The target was the flagellar protein FlgN from an unclassified Curtobacterium. Its binding site was a mostly helical surface on which nonpolar side chains lay among polar and charged ones, and the binder was a nanobody (VHH).

Target sequence: MGANELSAALWRQREVLDLLLFKYEEEHLLLAAGKSRWIPQATREIETVVDQLRTAALRTSLAMATVGEEWGFPEDGKLGDVVTAAPTEAWKDIFGKHRDALKEQTHHIRQLRDTNDQLLRQALRSTQEMLSALSTPADTYTADGGSDRSTASPALVDTKA

Starting nanobody: QVQLQESGGGLVQAGSSLRLACAATGSDFLFDVMGWYRQAPGKQRGMVAIIRSPGRAYYADSVKGRFTISRDNAKNTVYLQMNSLKPEDTATYYCHAGIFTLDGEGAEYTKYWGQGTQVTVSS

Co-folded model of the target and the binder:
């Protein structure tokens, strides 16, 4: 029964997105409080959760293919296609609620990620300005002498694509 | 534009080995998932092996212990080492790549496919 597996995969994705939101909120609080010491750890924890999200998304993609075959929509279908094709009102309600929840969670996570990226960039610029004022012209530290490596959200597709 | 180019297919006898390669061009990014699917005449396309970056490989039950997937991120290339080949492994093998994005309605998976390479295993 593909629909049961798809719903289970979507519940797992929603669970992981809630955890990711929490981790971004933790990172935000640390940044706002100037707790630079802890930012590398917060970043690593976010990366761990994003890895879980990728696994959940892959499970969802496989389940979508099964439901598409059973309910009649293309292999590249979206949750809107699932809702439209669902054979009962119960399934339409279930997948409609999944879709609405995922939209809201994604929107919130993107807002926090963007905010945290801005705070990290500000912290990096301030550090580089201070180092430039104090450092010799031949700064031989690696490119990571500041905290710039920890400012990236490397586990998600970035804003540059 | 992204292009996936397969190589290494051919005709071999049962029990032989082959190594497939697939190079991705036209992207400035690493794919989150790369791997191989296959389609035999009269059958649906099915997953053979996929590998995440960073992370684990996943295999179809029918190939576990015989096939090994690996990837070279510097070359943006995925490999499939196929040992102890059986006539049942005869199929067109398609390179697969995907990237996850977080927008719209949760984590989305964008898929890319190669043109396919034929593997034929004679008894």
């Amino acid at each position: 029964m593909g629909a049961n597996e798809l719903s289970a995969a979507l519940w797992r994705q929603r669970e992981v997105l809630d955890l990711l939101l929490f981790k971004y909120e933790e990172e935000h609080l640390l940044l706002a409080a100037g707790k630079s010491r802890w930012i590398p750890q917060a970043t690593r924890e976010i990366e761990t959760v994003v890895d879980q999200l990728r696994t959940a998304a892959l499970r969802t993609s496989l389940a979508m293919a099964t439901v598409g075959e059973e309910w009649g929509f293309p292999e590249d279908g979206k949750l809107g296609d699932v809702v439209t094709a669902a054979p009962t009102e119960a399934w339409k309600d279930i997948f409609g609620k999944h879709r609405d929840a995922l939209k809201e969670q994604t929107h919130h996570i993107r807002q926090l990620r963007d905010t945290n990226d801005q705070l990290l960039r500000q912290a990096l610029r301030s550090t580089q300005e201070m180092l430039s004022a104090l450092s010799t012209p031949a700064d031989t530290y690696t490119a990571d002498g500041g905290s710039d490596r920890s400012t990236a959200s490397p586990a998600l597709v970035d804003t540059k694509a | 534009q992204v292009q996936l180019q397969e190589s290494g297919g051919g005709l071999v006898q049962a029990g032989s080995s082959l190594r497939l390669a697939c190079a991705a061009t036209g992207s400035d990014f690493l794919f989150d998932v790369m791997g191989w699917y296959r389609q035999a005449p009269g059958k649906q396309r099915g997953m053979v092996a996929i590998i995440r970056s960073p992370g684990r490989a996943y295999y179809a039950d029918s190939v576990k212990g015989r096939f090994t997937i690996s990837r070279d991120n510097a070359k943006n290339t995925v490999y499939l080492q196929m040992n102890s080949l059986k006539p049942e492994d005869t199929a067109t093998y398609y390179c697969h790549a995907g990237i996850f994005t977080l927008d719209g309605e949760g984590a989305e998976y964008t898929k890319y496919w190669g043109q396919g390479t034929q593997v034929t295993v004679s008894s």

Residues are numbered sequentially along each chain, not by an antibody scheme. All structures and effects on binding were computed, and none has been checked by experiment. Each variant was built on and compared with the reference, the best design up to that point.

## Variant 1

D32→N in CDR1 with D103→A in CDR3 left predicted affinity about the same. N32 gave up a salt bridge to target R54, and A103 only grazed target R110, against which the aspartate had packed. These losses did not explain the neutral result. The starting design remained the reference.

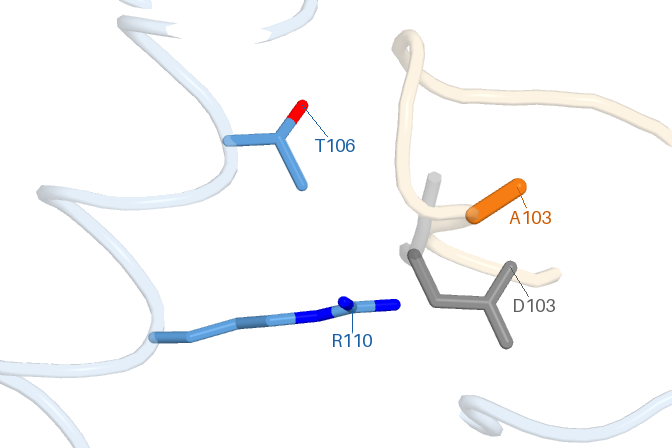
D103→A near target T106 and R110, with the old side chain in gray, the new one in orange and target residues in blue. Each close-up shows one of several predicted models, with close polar atoms joined by dashes; the text goes by what most predictions agree on, which may be fewer bonds.

## Variant 2

The CDR3 pair L102→N and E108→P scored far below the reference, and the complex could not be modeled reliably. Binder L102 had rested against target T106, I109 and L156, while E108 had formed a salt bridge with target K78. Lost nonpolar contact or a proline-constrained loop could have been responsible.

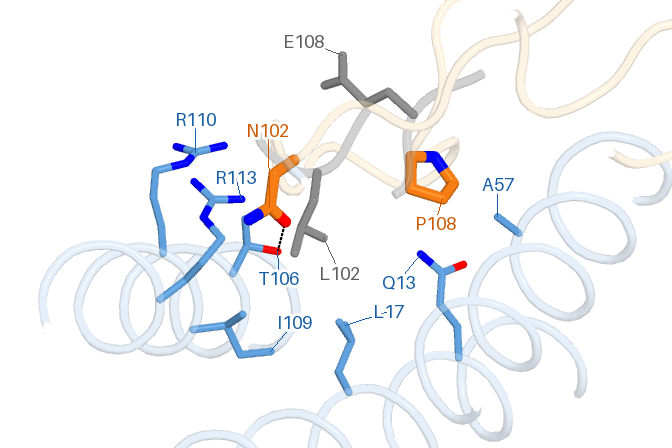
L102→N and E108→P with target residues including Q13, A57, T106, I109 and R110.

## Variant 3

With E108→G alone, predicted affinity rose sharply. The salt bridge to target K78 disappeared, and glycine made only marginal contact with target A57. The benefit may therefore have come from added backbone freedom or from removing a poorly accommodated side chain. This variant became the reference.

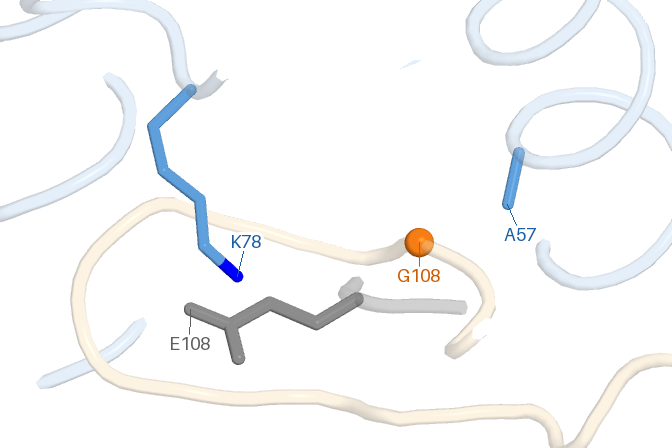
E108→G with target A57 and K78.

## Variant 4

F100→A, G104→R and A107→S, all in CDR3, were predicted to destabilize the complex greatly. F100 had covered target L53, R54 and A57, whereas alanine reached only R54. R104 brought a positive charge close to target R110, and S107 kept the backbone hydrogen bond to target Q13. The nanobody also shifted, losing the salt bridge from its R52 to target D51. Reduced packing and repulsion were both plausible causes.

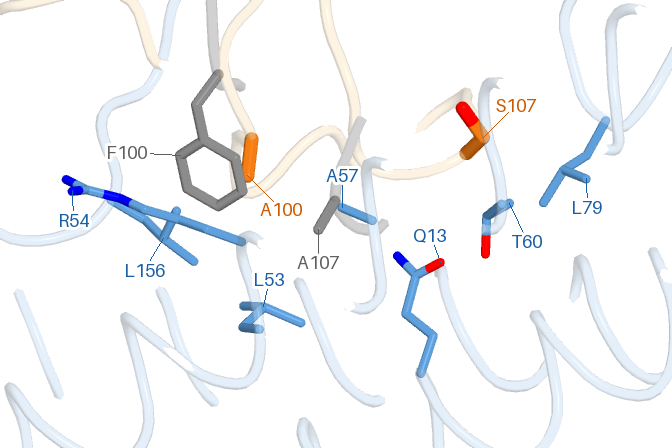
F100→A and A107→S with target residues including Q13, L53, R54 and A57.

## Variant 5

R52→T in CDR2, with G98→A and G104→A in CDR3, scored above the reference. R52 had made a salt bridge to target D51 and a hydrogen bond to T55, but also sat near the like charge of target R54. Threonine merely brushed target L58. Position 98 still had no persistent contact, and position 104 stayed peripheral. Relief of repulsion or a less flexible CDR3 may have contributed, and all three substitutions were carried forward.

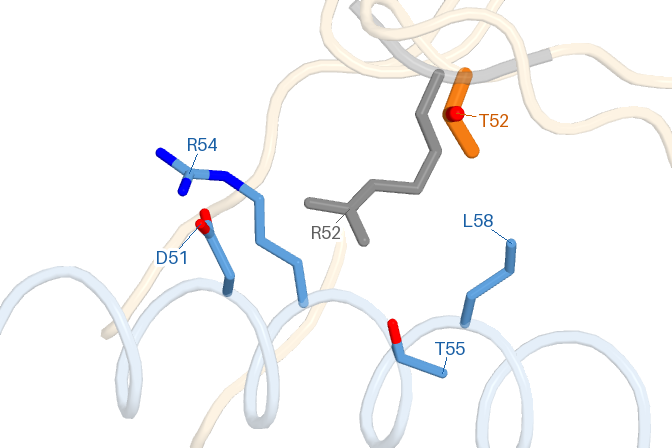
R52→T with target D51, R54, T55 and L58.

## Variant 6

F100→V was expected to hurt binding. Valine still packed against target R54 but no longer against L53 or A57, and binder K111 lost its hydrogen bond to target S61. A short, branched side chain apparently could not span the helix surface that the ring had covered.

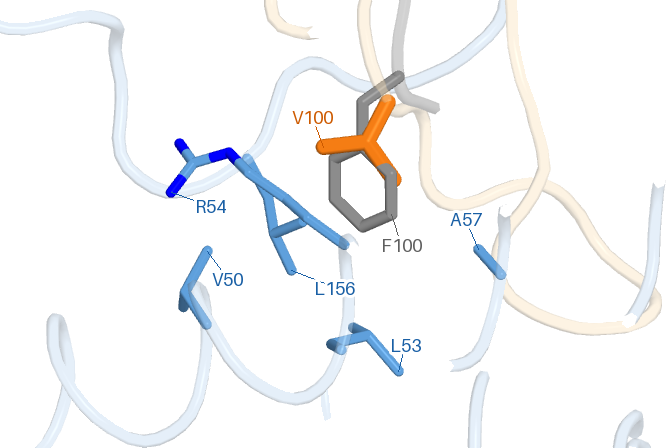
F100→V with target V50, L53, R54, A57 and L156.

## Variant 7

Combining D103→N and Y109→T in CDR3 made predicted affinity fall steeply. Position 103 stayed at the edge of the interface. Y109 had hydrogen-bonded to the backbone of target R54 and lain against A57 and L58, while threonine only skimmed target S61. Loss of the tyrosine seemed the likelier cause, although binder E105 also lost its salt bridge to target R99.

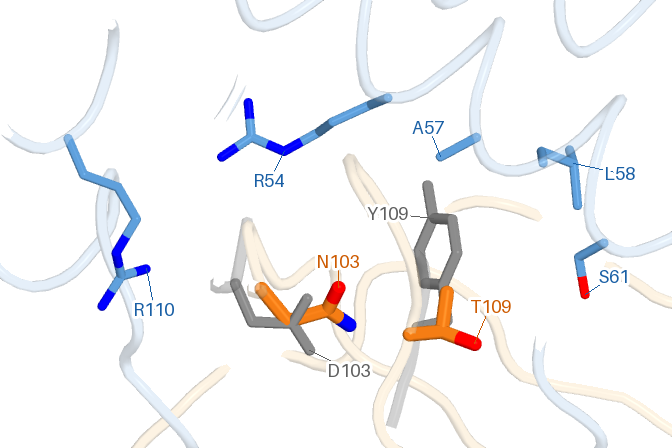
Y109→T and D103→N with target R54, A57, L58, S61 and R110.

## Variant 8

F100→P with L102→N scored far below the reference and yielded no dependable binding geometry. The substitutions removed the ring that had covered target L53, R54 and A57 and made the side chain beside target T106 polar, probably depriving CDR3 of much of its nonpolar contact.

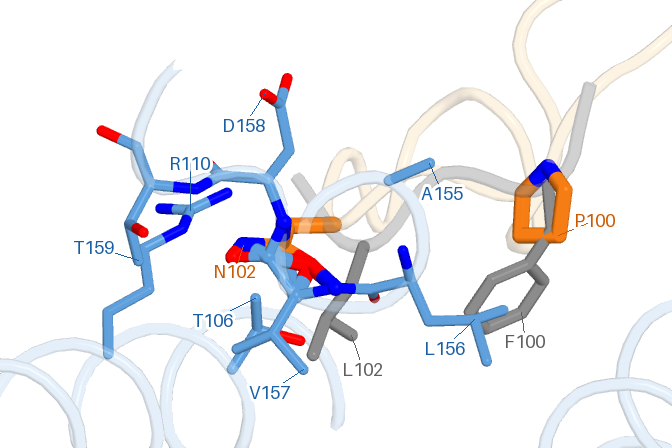
L102→N and F100→P with target T106, R110 and A155 through T159.

## Variant 9

V33→L in CDR1, with A104→V and G106→R in CDR3, was expected to hurt binding severely. L33 gained packing against target L58, as did V104 against target L102, K103 and T106. However, R106 approached the positive charge of target K78, and binder A107 lost its contacts with target Q13 and L53. Repulsion and loop rearrangement may have outweighed the added packing.

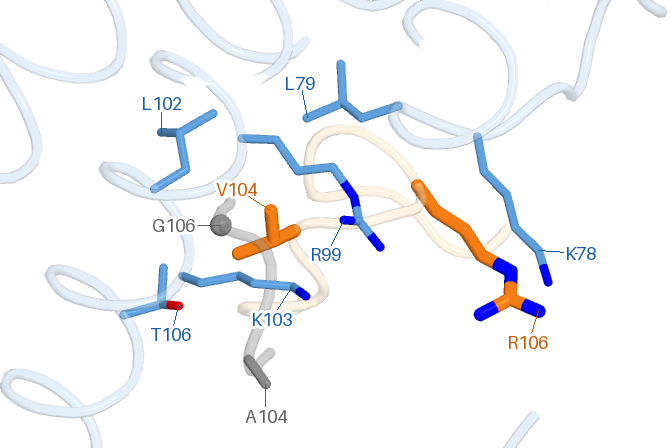
A104→V and G106→R, with the old binder laid onto the new pose, near target residues including K78, L102, K103 and T106.

## Variant 10

After I50→A in CDR2 was combined with D103→N and Y109→F, predicted affinity fell. A50 no longer reached target L58, and position 103 remained marginal. F109 preserved packing against target A57 and L58 but lacked the hydroxyl that had bonded to the R54 backbone. The decline was milder than in variant 7, consistent with a useful role for the ring, though no substitution was isolated.

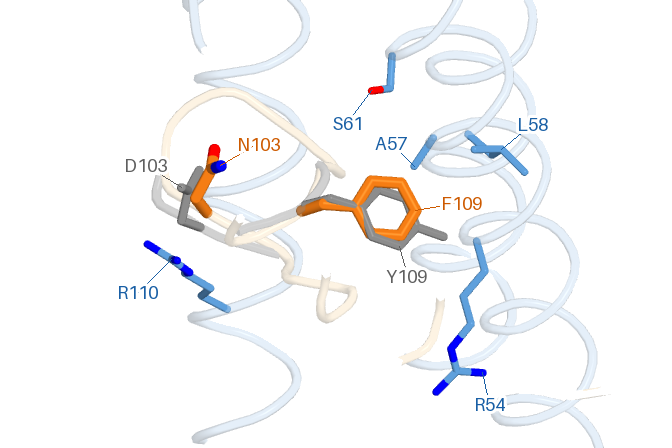
Y109→F and D103→N with target R54, A57, L58, S61 and R110.

## Variant 11

V33→P, L102→V and A104→S were predicted to destabilize the complex substantially. P33 lost a faint contact with target L58, V102 still met target T106, and S104 formed a backbone hydrogen bond with target K103. The contacts did not account for so large a decline.

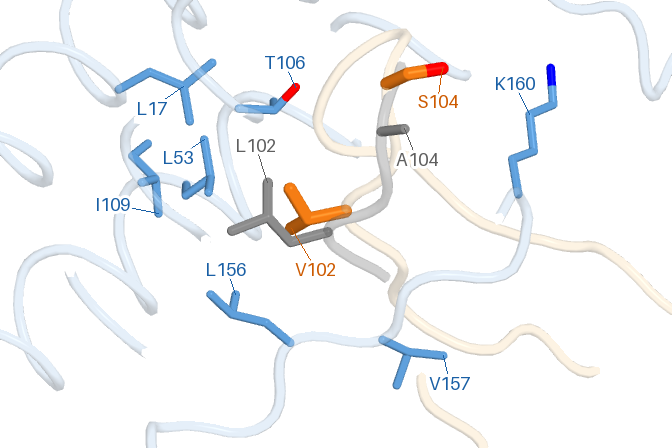
L102→V and A104→S with target residues including L17, L53, T106 and I109.

## Variant 12

With L102→F and E105→H in CDR3, predicted affinity rose. In the reference, binder L102 had packed only against target T106, whereas phenylalanine also reached target L17, L53, I109 and R110. H105 gave up the glutamate's salt bridge to target R99 and packing against K103, and binder A107 lost contact with target Q13. Better filling of a largely nonpolar patch probably outweighed these losses, although the substitutions were not tested separately. Both entered the reference.

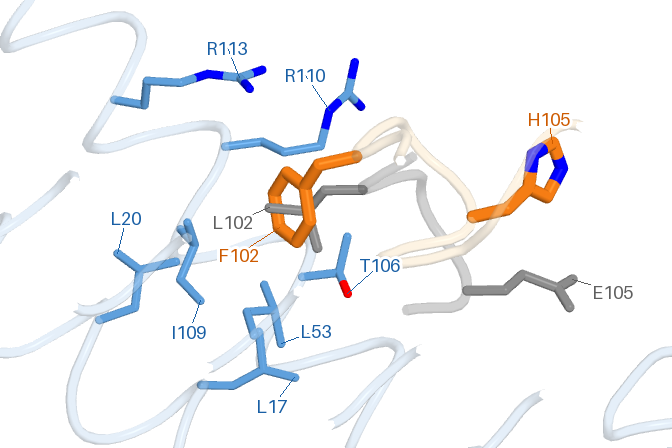
L102→F and E105→H with target residues including L17, L53, T106, I109 and R110.

## Variant 13

D103→W with G106→L scored far below the reference. Both positions had made only glancing contacts, and now W103 lay against target R110 and L106 against target K103, while binder V33 lost its packing with target L58. These changes offered no clear explanation. Since both variants that replaced G106 fared poorly, the loop may depend on glycine there.

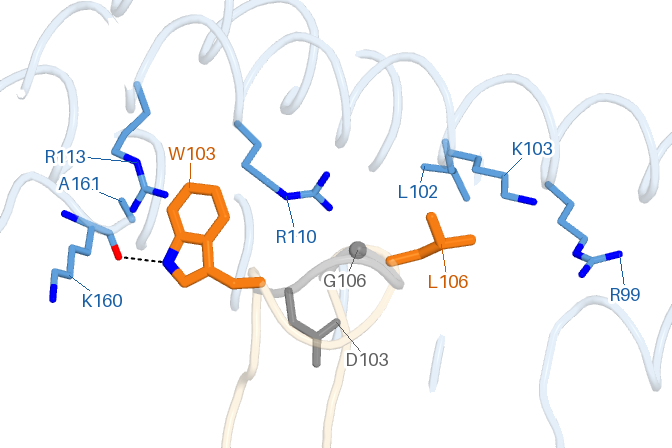
D103→W and G106→L with target residues including R99, K103, R110 and R113.

## Variant 14

F100→Y was expected to hurt binding greatly, and the nanobody could not be placed with confidence. Tyrosine added only a hydroxyl to the ring that had contacted target L53, R54 and A57, suggesting that this spot lacked either room or a hydrogen-bonding partner for it.

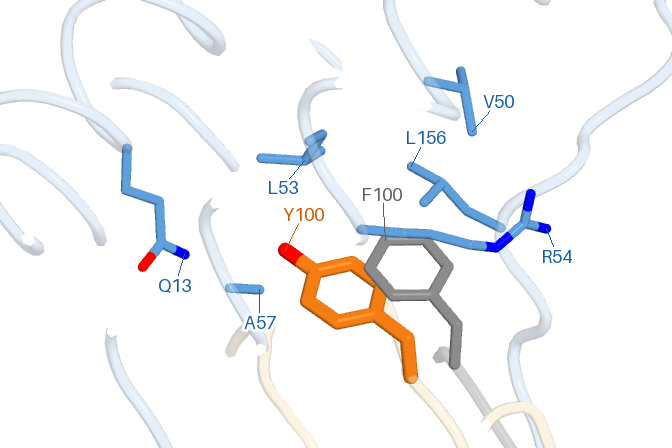
F100→Y with target residues including Q13, V50, L53, R54 and A57.

## Variant 15

D32→E lowered predicted affinity. Both acids formed a salt bridge with target R54, so the contacts did not explain the difference. The longer glutamate may have been more costly to hold in position.

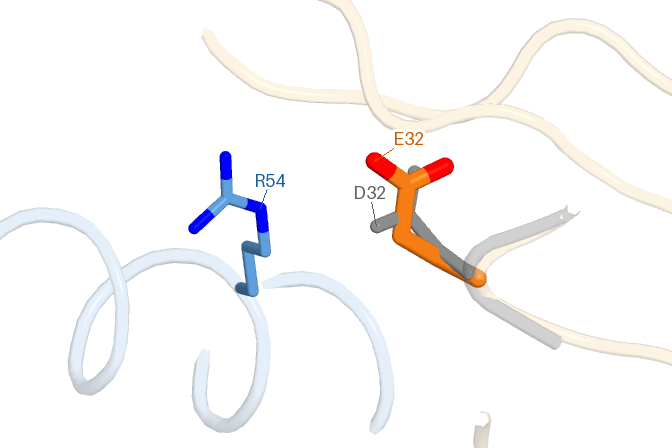
D32→E with target R54.

## Variant 16

Y109→H was predicted to destabilize the complex. Histidine kept contact with target A57 but lost the packing against L58 and the hydrogen bond to the R54 backbone. Binder K111 also lost its bond to target S61. The smaller ring was probably too short to serve both of tyrosine's roles.

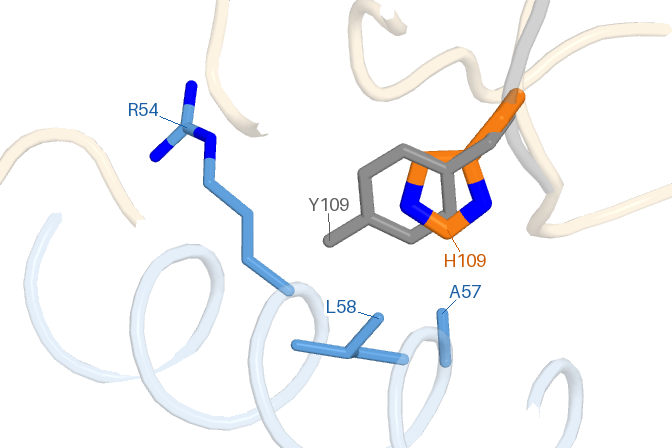
Y109→H with target R54, A57 and L58.

## Variant 17

F100→L with Y109→N scored far below the reference, and no reliable model of the complex emerged. The two rings had together covered target L53, R54, A57 and L58, and the result agreed with earlier declines when either was replaced.

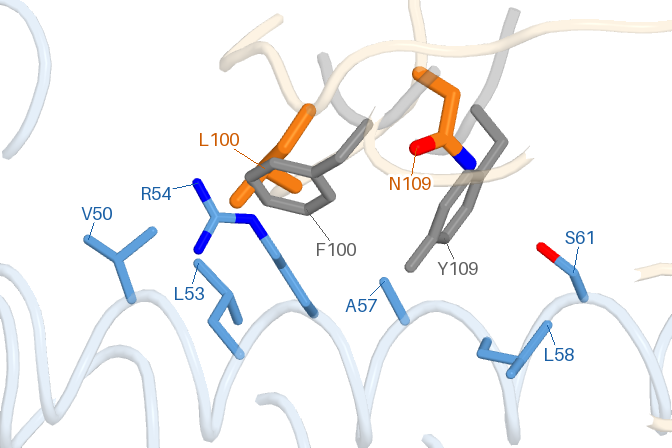
F100→L and Y109→N with target V50, L53, R54, A57, L58 and S61.

## The final design

Variant 12 was the best design overall, with a confidently modeled interface and predicted affinity far above that of the starting nanobody. It carried R52→T, G98→A, L102→F, G104→A, E105→H and E108→G.

Final sequence: QVQLQESGGGLVQAGSSLRLACAATGSDFLFDVMGWYRQAPGKQRGMVAIITSPGRAYYADSVKGRFTISRDNAKNTVYLQMNSLKPEDTATYYCHAAIFTFDAHGAGYTKYWGQGTQVTVSS

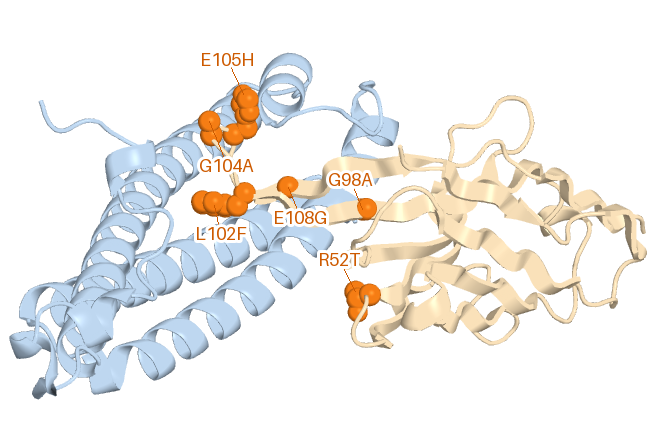
The final complex, with the target in pale blue, the binder in pale orange and side chains that differ from the start as orange spheres.

## What the predictions favored

The predictions favored an interface built on three aromatic residues in CDR3. Position 100 was best as phenylalanine against target L53, R54 and A57. Position 109 was best as tyrosine, with its ring on target A57 and L58 and a hydrogen bond to the R54 backbone. Phenylalanine at 102 covered the patch around target L17 and I109, although its benefit was seen only alongside H105.

Around this core, binder D32 paired with target R54 and was preferred to glutamate. Binder V33, I50 and Y58 gathered around target L58, while A107, K111 and W113 met target L53, S61 and E75, respectively. Glycine was strongly favored over glutamate at 108, and every accepted variant gave up a salt bridge, suggesting that fit mattered more than accumulating charge pairs.

The predictions argued against shrinking the rings at 100 or 109 and against adding a hydroxyl at 100. With less certainty, because the substitutions came in combination, they also disfavored smaller or polar residues at binder position 102, bulky replacements for G106, and arginines placed near target R110 or K78.